Client: What surface does this antibody Fv cover?

Consultant: A largely helical face of a bacterial EthD domain-containing protein, with an adjoining loop and some strand residues. Structures and outcomes alike come from a prediction model's assessment of the interface, not from lab measurement.

Client: Here is the target: MEYYYKVKWGQQDEFIALYKKNHHPLLKVLVDAGYALSVHAAYPILHLPESARWDYRVTVVFRDAAIALSEPPPEWERARERLYPDQERFKQEEQRRFELLEAHWDVAVSDLDLD

And the starting Fv: VH: EVQLVESGGGLVQPGGSLRLSCAASGFTIEFFTMNWVRQAPGKGLEWVGEIKTEVNDYTTHYAESVKGRFTISRDDSKNSLYLQMNSLKTEDTAVYYCARIPKFSPFVSSSLLSDEPWGQGTTVTVSS VL: DIVMTQTPLSLSVTPGQPASISCKSSQSLLSYEGKNLLNWVLQKPGQSPQRLIYEASNRDSGVPDRFSGSGSGTDFTLKISRVEAEDVGVYYCMQTYGLPTFGQGTKLEIK

Predicted complex (target, then binder):
Amino acid sequence: MEYYYKVKWGQQDEFIALYKKNHHPLLKVLVDAGYALSVHAAYPILHLPESARWDYRVTVVFRDAAIALSEPPPEWERARERLYPDQERFKQEEQRRFELLEAHWDVAVSDLDLD
Amino acid sequence: EVQLVESGGGLVQPGGSLRLSCAASGFTIEFFTMNWVRQAPGKGLEWVGEIKTEVNDYTTHYAESVKGRFTISRDDSKNSLYLQMNSLKTEDTAVYYCARIPKFSPFVSSSLLSDEPWGQGTTVTVSS
Amino acid sequence: DIVMTQTPLSLSVTPGQPASISCKSSQSLLSYEGKNLLNWVLQKPGQSPQRLIYEASNRDSGVPDRFSGSGSGTDFTLKISRVEAEDVGVYYCMQTYGLPTFGQGTKLEIK
């Protein structure tokens, strides 16, 4: 899965800070539990036209498609409650993180063998 | 084309049993929680139950009105959903729909979950 | 179970006039990801149900822009800016925060 984030102009620092605080630790739990193989983030080093702009791309390699498409495994919910005991604050900060986006989209991808 | 097609409805006496089937095409049910919803004649929609995926250990949940009498199962290799109805009552008379009702997922955006297919329904009549 | 209460249960509208349907839930439908897990479903006469709005305010593909959803938490509204003859049917709100439950339905008729 590739997750693309187009952030509202001037709000990139707040967006990525909230992502690192409230979302990445949960993705790391998926890696540690073996539901995901890797999580990688990237940003463009060159200017993109506004119609094609994205500010952050996160690539998650899930063990299989069923994990990505199903309801979250129980480990996700347990980790959320453990890592974020103030659930109202977590909910409010996640609402804020999505409010900072101009657009967000996902692309389901598979490897292409070039040999 | 995404389709859900129910079958197995009919007339049955109170206390009887009936098994409904739902055949999916145009998508694989393997990745999705699947649902049964019913509608009694002249009444509103009533959720009957759900069955989750292998990731969630195929967990099932039921409306209180059918719990202990109805069993939902799935066969992902046949892309099919089933409803076993036992100890049927006259109040179980309804059109039964299978549906993919999307659940919120933190791993997939709303645009990938934009579809909510419903079947055409199959009629179950429980009458003495 | 989360109880969904719709008002009105019946609505008769002159073509071209607006319509509004209220849905209230017995508890908040706001998820930990900031999404209101409330859908609007239309059942036209003789047809299967069809979702119109997901996550309180997002129109499904092919749904006319005269339909709009709003609200948060426990209070939600479906509005039709100009009712057309093809809009007749029964409108349900449905929550997916917990085990799915429906409102009682609102029958929309043309006057």

Consultant: Numbering is sequential along each chain. Binder residues carry HC (heavy chain) or LC (light chain); unmarked residues are the target's. The reference is the best design so far.

Client: What does the first trial, HC Thr28→Pro/LC Tyr32→Glu, do?

Consultant: HC Thr28 has no lasting contact; LC Tyr32 lies against Arg80, Phe90 and Lys91. Predicted affinity is about unchanged. The proline stays uninvolved, while the glutamate keeps Phe90 and forms a salt bridge with Arg80, perhaps offsetting lost Lys91 contacts.

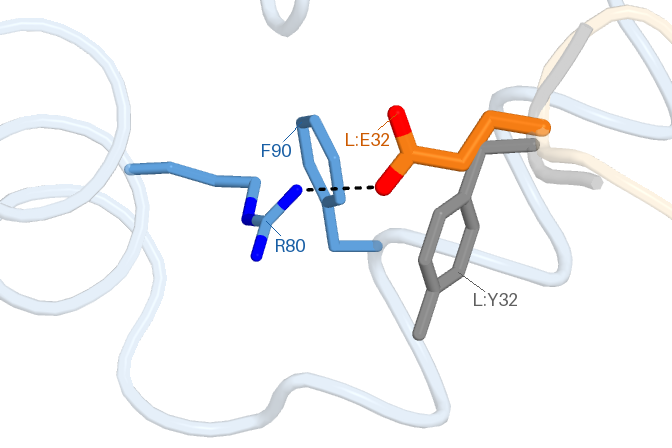
LC Tyr32→Glu near Arg80 and Phe90, with the old side chain gray, the new orange and target residues blue. Each close-up shows one of several predicted models, with close polar atoms joined by dashes; the text goes by what most predictions agree on, which may be fewer bonds.

Client: And LC Leu30→Glu/LC Tyr32→Glu?

Consultant: LC Leu30, like the tyrosine, touches Lys91, and adds a backbone hydrogen bond. The design scores about level with the reference. LC Glu30 only grazes Lys91; LC Glu32 pairs with Arg80, but repulsion from nearby Glu94 may cancel that benefit.

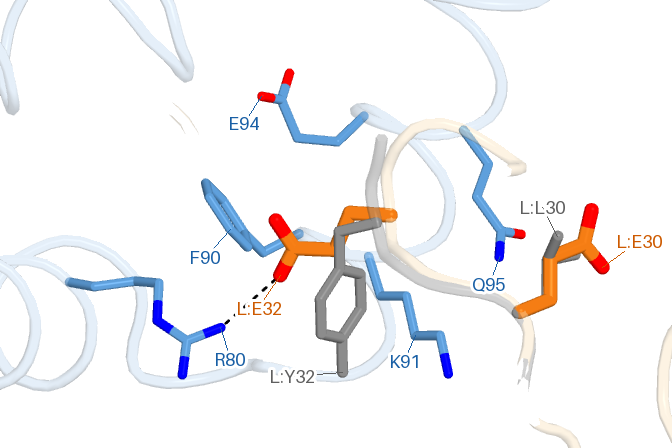
LC Leu30→Glu/LC Tyr32→Glu near Arg80, Lys91 and Glu94.

Client: What about HC Phe31→Tyr/LC Glu33→Met?

Consultant: The phenylalanine covers Ala65, Ala66 and Leu69; the glutamate brushes Glu94 and Phe98. Predicted binding hardly moves. The tyrosine loses Ala65 but makes a backbone hydrogen bond to Ser70, and methionine rests on Phe98, apparently an even exchange.

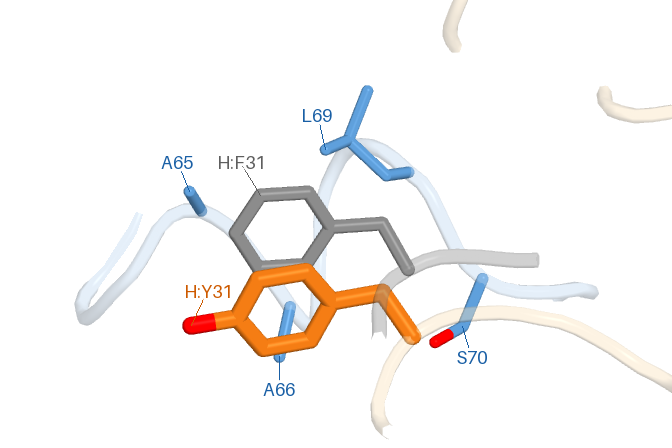
HC Phe31→Tyr beside Ala65, Ala66, Leu69 and Ser70.

Client: HC Thr53→Ser/HC Glu54→Lys?

Consultant: The threonine touches and hydrogen-bonds Ser70; the glutamate has no stable target partner. The modelled interface holds steady. Serine's hydroxyl can preserve that bond, and lysine also finds no partner, which probably explains the tolerance.

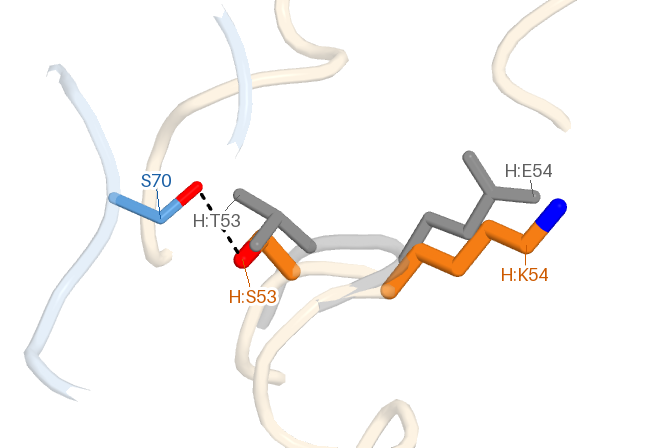
HC Thr53→Ser/HC Glu54→Lys with Ser70.

Client: How does HC Thr53→Ser/HC Phe107→Leu fare?

Consultant: The threonine bonds to Ser70, while HC Phe107 sits among Leu30, Phe62, Pro72, Pro73 and Trp76, its backbone bonded to Tyr3. Predicted affinity increases, and this becomes the reference. Both hydrogen bonds survive, and leucine keeps those neighbours except Pro73. It may fit this hydrophobic pocket more comfortably than a rigid ring, though neither edit is tested alone.

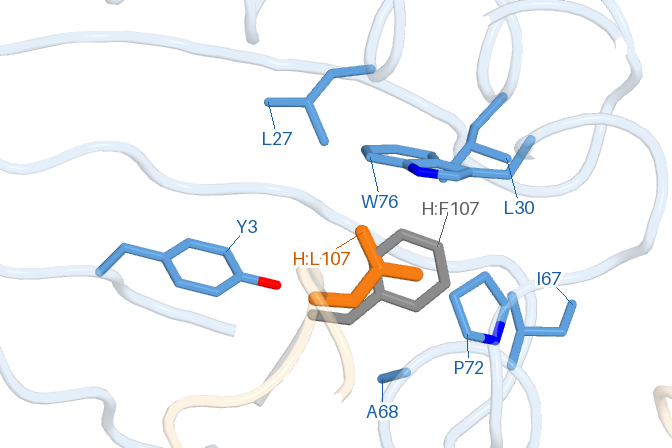
HC Phe107→Leu among Tyr3, Leu30, Pro72 and Trp76.

Client: And HC Lys52→Tyr/HC Ser105→Trp?

Consultant: The lysine forms a salt bridge with Glu71; the serine skims Ser70 and Pro72. The modelled interface deteriorates. Tryptophan reaches Leu30, Trp76 and the loop from Glu71 to Pro73, while tyrosine merely leans on Glu71. Losing the charge pair, or crowding the loop, may outweigh the added packing.

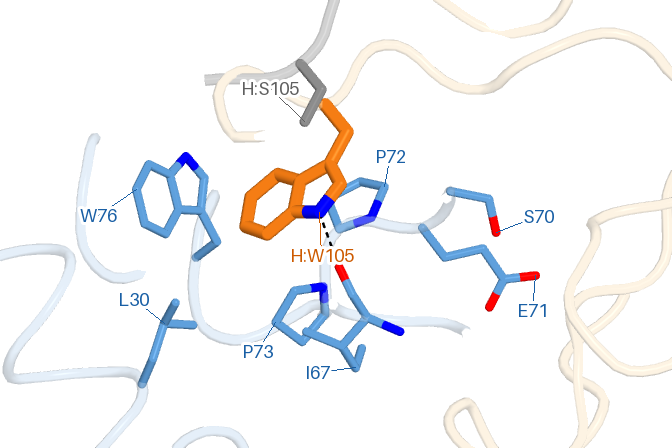
HC Ser105→Trp near Leu30, Glu71, Pro72 and Trp76.

Client: What of HC Pro106→Ile/HC Leu107→Phe?

Consultant: Both old residues touch Pro72 and Trp76, the leucine also Leu30 and Phe62. This trial scores below the reference. Isoleucine keeps proline's partners; phenylalanine exchanges Pro72 for Ala68 and Pro73. The contacts give no clear explanation, though proline may help hold the binder loop's shape.

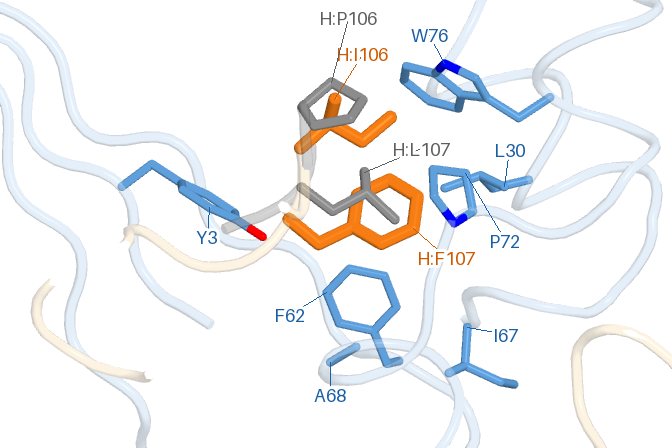
HC Pro106→Ile/HC Leu107→Phe near Leu30, Phe62, Pro72 and Trp76.

Client: HC Phe31→Leu/HC Pro106→Tyr?

Consultant: The phenylalanine meets Ala65, Ala66, Leu69 and Ser70; the proline, Pro72 and Trp76. The pair is predicted to weaken binding. HC Leu31 loses Ala65 and the Ser70 bond. Tyrosine adds Glu71 and Pro73, but HC Leu107 loses Leu30 and Pro72, suggesting that the ring displaces its neighbour.

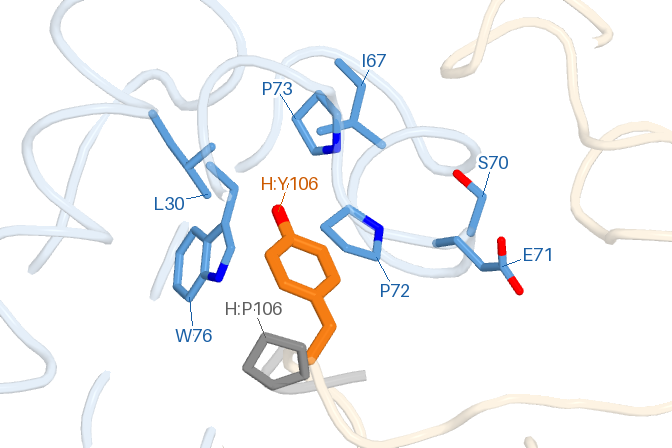
HC Pro106→Tyr beside Glu71, Pro72, Pro73 and Trp76.

Client: What happens with HC Phe31→Pro/LC Tyr32→Glu?

Consultant: The phenylalanine has those same partners; the tyrosine here touches Arg80, Gln87 and Lys91. The modelled interface improves, and both edits carry forward. Proline retains Ala66, Leu69 and the Ser70 bond. Glutamate pairs with Arg80, touches Phe90 and bonds backbone to backbone with Gln95. Since it brings no gain in earlier pairings, loop stiffening by proline may matter, alone or in combination.

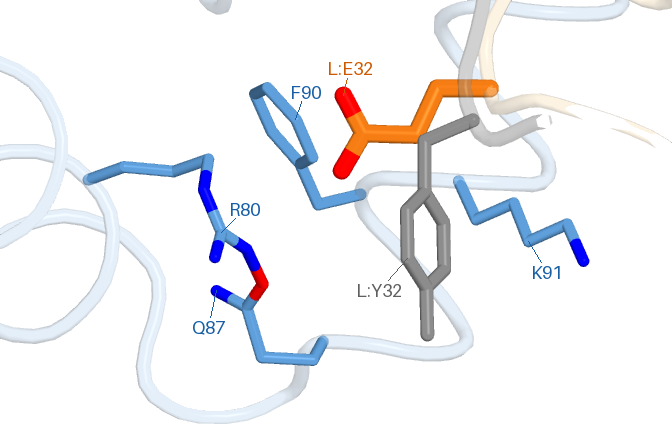
LC Tyr32→Glu near Arg80, Gln87, Phe90 and Lys91.

Client: And HC Pro31→Phe/HC Leu107→Phe?

Consultant: The proline rests on Ala66 and Leu69, the leucine now on Leu30 and Trp76. Predicted affinity decreases. HC Phe31 matches proline's contacts, and HC Phe107 adds Phe62, Pro72 and Pro73, so fit or loop shape presumably matters more than extra contact.

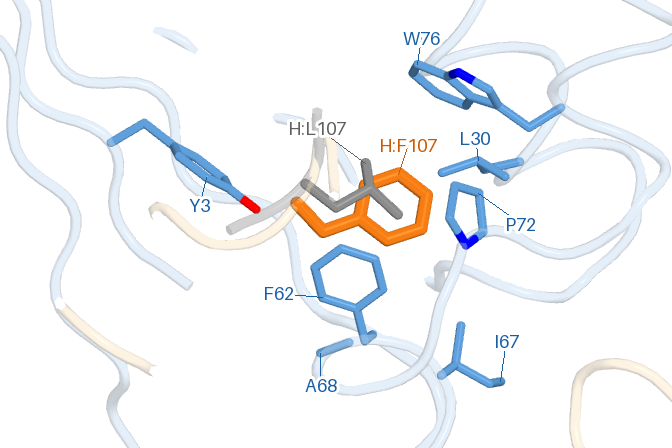
HC Leu107→Phe among Leu30, Phe62, Pro72 and Trp76.

Client: HC Val55→Tyr/HC Leu107→Met?

Consultant: The valine touches Ile67, Ser70 and Pro73; the leucine, Leu30 and Trp76. The result scores below the reference. Tyrosine hydrogen-bonds Asp64 and methionine adds Pro72 and Pro73, but HC Pro31 and HC Ser53 lose their Ser70 bonds, and HC Glu30 nears the like-charged Asp64. Those shifts could account for the cost.

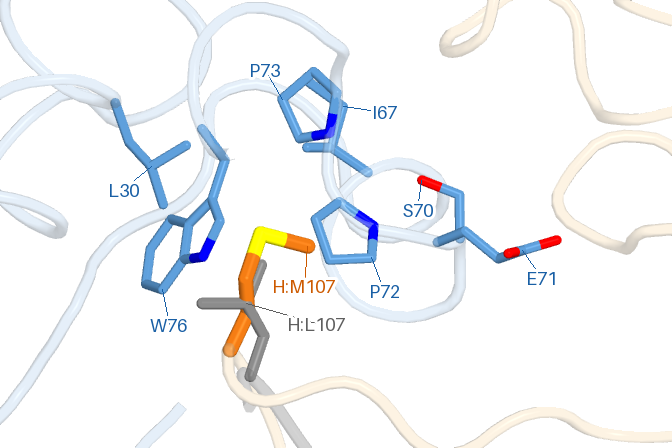
HC Leu107→Met near Leu30, Pro72, Pro73 and Trp76.

Client: What about HC Ile29→Phe/LC Gly34→Val?

Consultant: The isoleucine makes no consistent contact, and the glycine scarcely reaches Gln95. The pair is predicted to strengthen binding and becomes the reference. Valine settles against Gln95, and LC Tyr97 gains a hydrogen bond to Lys91. These contacts plausibly help, though the phenylalanine, still off the target, could act indirectly.

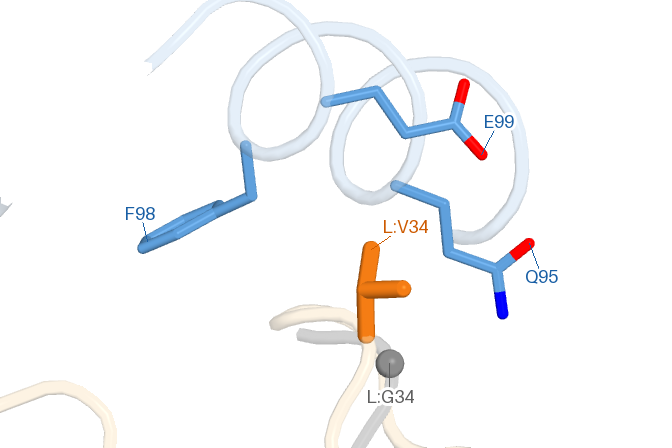
LC Gly34→Val beside Gln95, Phe98 and Glu99.

Client: And HC Leu107→Val/LC Glu33→Val?

Consultant: The leucine touches Leu30, Pro72 and Trp76 and bonds to Tyr3; the glutamate lies on Phe98. The modelled interface deteriorates. LC Val33 keeps Phe98, but HC Val107 retains only Trp76, probably being too short for the pocket.

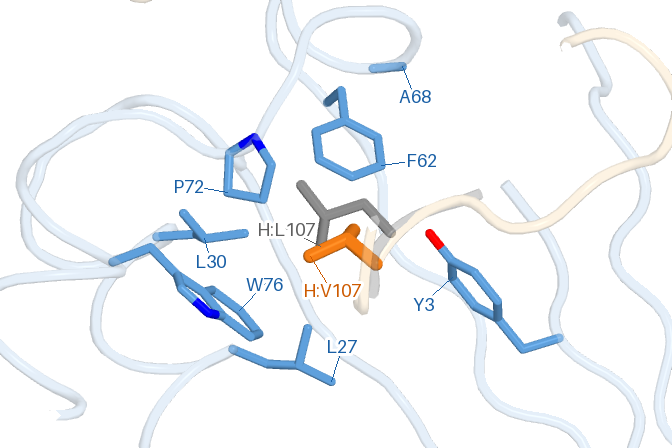
HC Leu107→Val among Tyr3, Leu30, Pro72 and Trp76.

Client: LC Ser31→Arg/LC Val34→Ala?

Consultant: Both old residues engage Gln95, serine by a backbone hydrogen bond and valine by packing. Predicted affinity decreases. Both replacements only graze Gln95, and LC Leu30 loses its Lys91 bond, suggesting a looser hold on this helix.

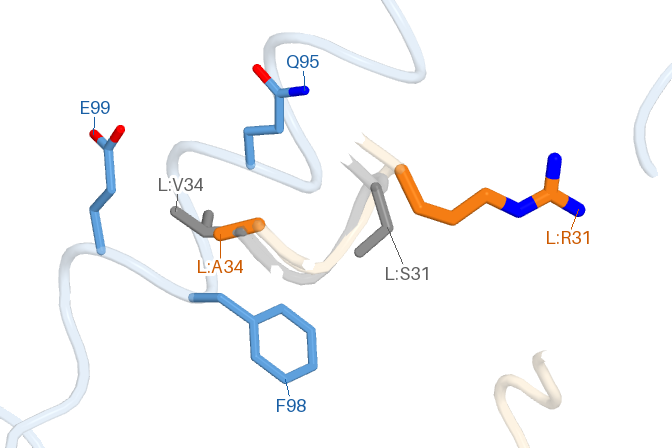
LC Ser31→Arg/LC Val34→Ala near Gln95, Phe98 and Glu99.

Client: How about HC Pro31→Phe/LC Val34→Gly?

Consultant: The proline meets Ala66, Leu69 and Ser70; the valine, Gln95. This design scores far below the reference. Phenylalanine adds Ala65, but glycine nearly leaves Gln95, and LC Leu30 again loses its Lys91 bond. Reduced packing and greater flexibility in both loops may compound each other.

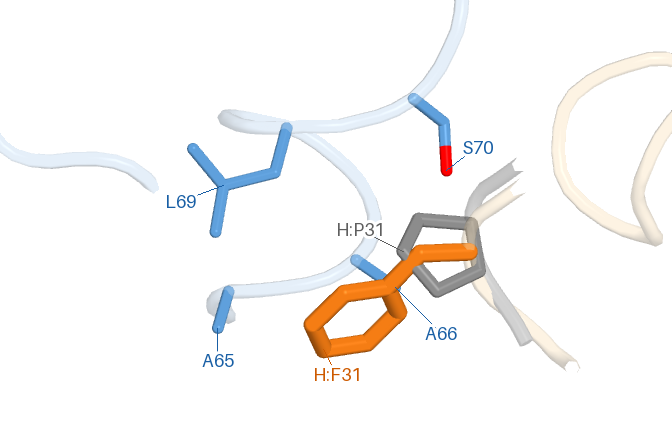
HC Pro31→Phe beside Ala65, Ala66, Leu69 and Ser70.

Client: Which design is best overall?

Consultant: The one carrying HC Ile29→Phe/HC Phe31→Pro/HC Thr53→Ser/HC Phe107→Leu/LC Tyr32→Glu/LC Gly34→Val. It scores far above the start, with a confidently predicted interface.

Its sequence: VH: EVQLVESGGGLVQPGGSLRLSCAASGFTFEPFTMNWVRQAPGKGLEWVGEIKSEVNDYTTHYAESVKGRFTISRDDSKNSLYLQMNSLKTEDTAVYYCARIPKFSPLVSSSLLSDEPWGQGTTVTVSS VL: DIVMTQTPLSLSVTPGQPASISCKSSQSLLSEEVKNLLNWVLQKPGQSPQRLIYEASNRDSGVPDRFSGSGSGTDFTLKISRVEAEDVGVYYCMQTYGLPTFGQGTKLEIK

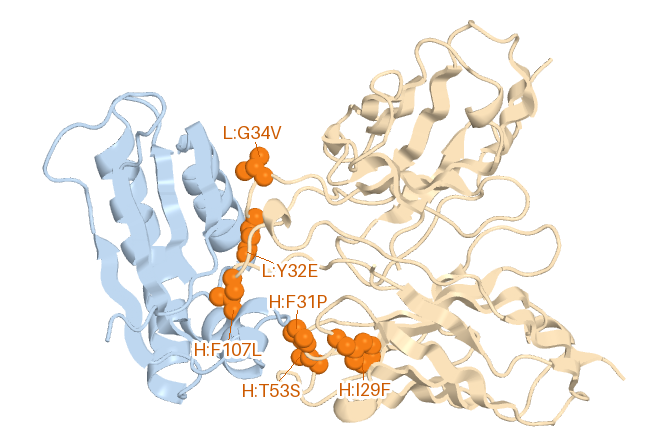
The final complex, target pale blue and binder pale orange, with changed side chains as orange spheres.

Client: So what does this target want from a binder?

Consultant: Edits come in pairs, so individual preferences are inferences. The predictions favor a medium hydrophobic side chain, leucine, at HC 107, against Leu30, Pro72 and Trp76 with its backbone bonded to Tyr3, and prolines at HC 31 and HC 106. Along the target's loop, they favor positive charge near Glu71, from HC Lys52 and HC Lys103, and a small hydroxyl residue at HC 53 for Ser70. At Lys91 and Gln95, they favor backbone bonds from LC 30 to LC 32, supported by valine at LC 34.

They argue against aromatics, methionine or valine at HC 107, bulky rings at HC 55, HC 105 or HC 106, shrinking LC 34, and trading established hydrogen bonds or salt bridges for more contact.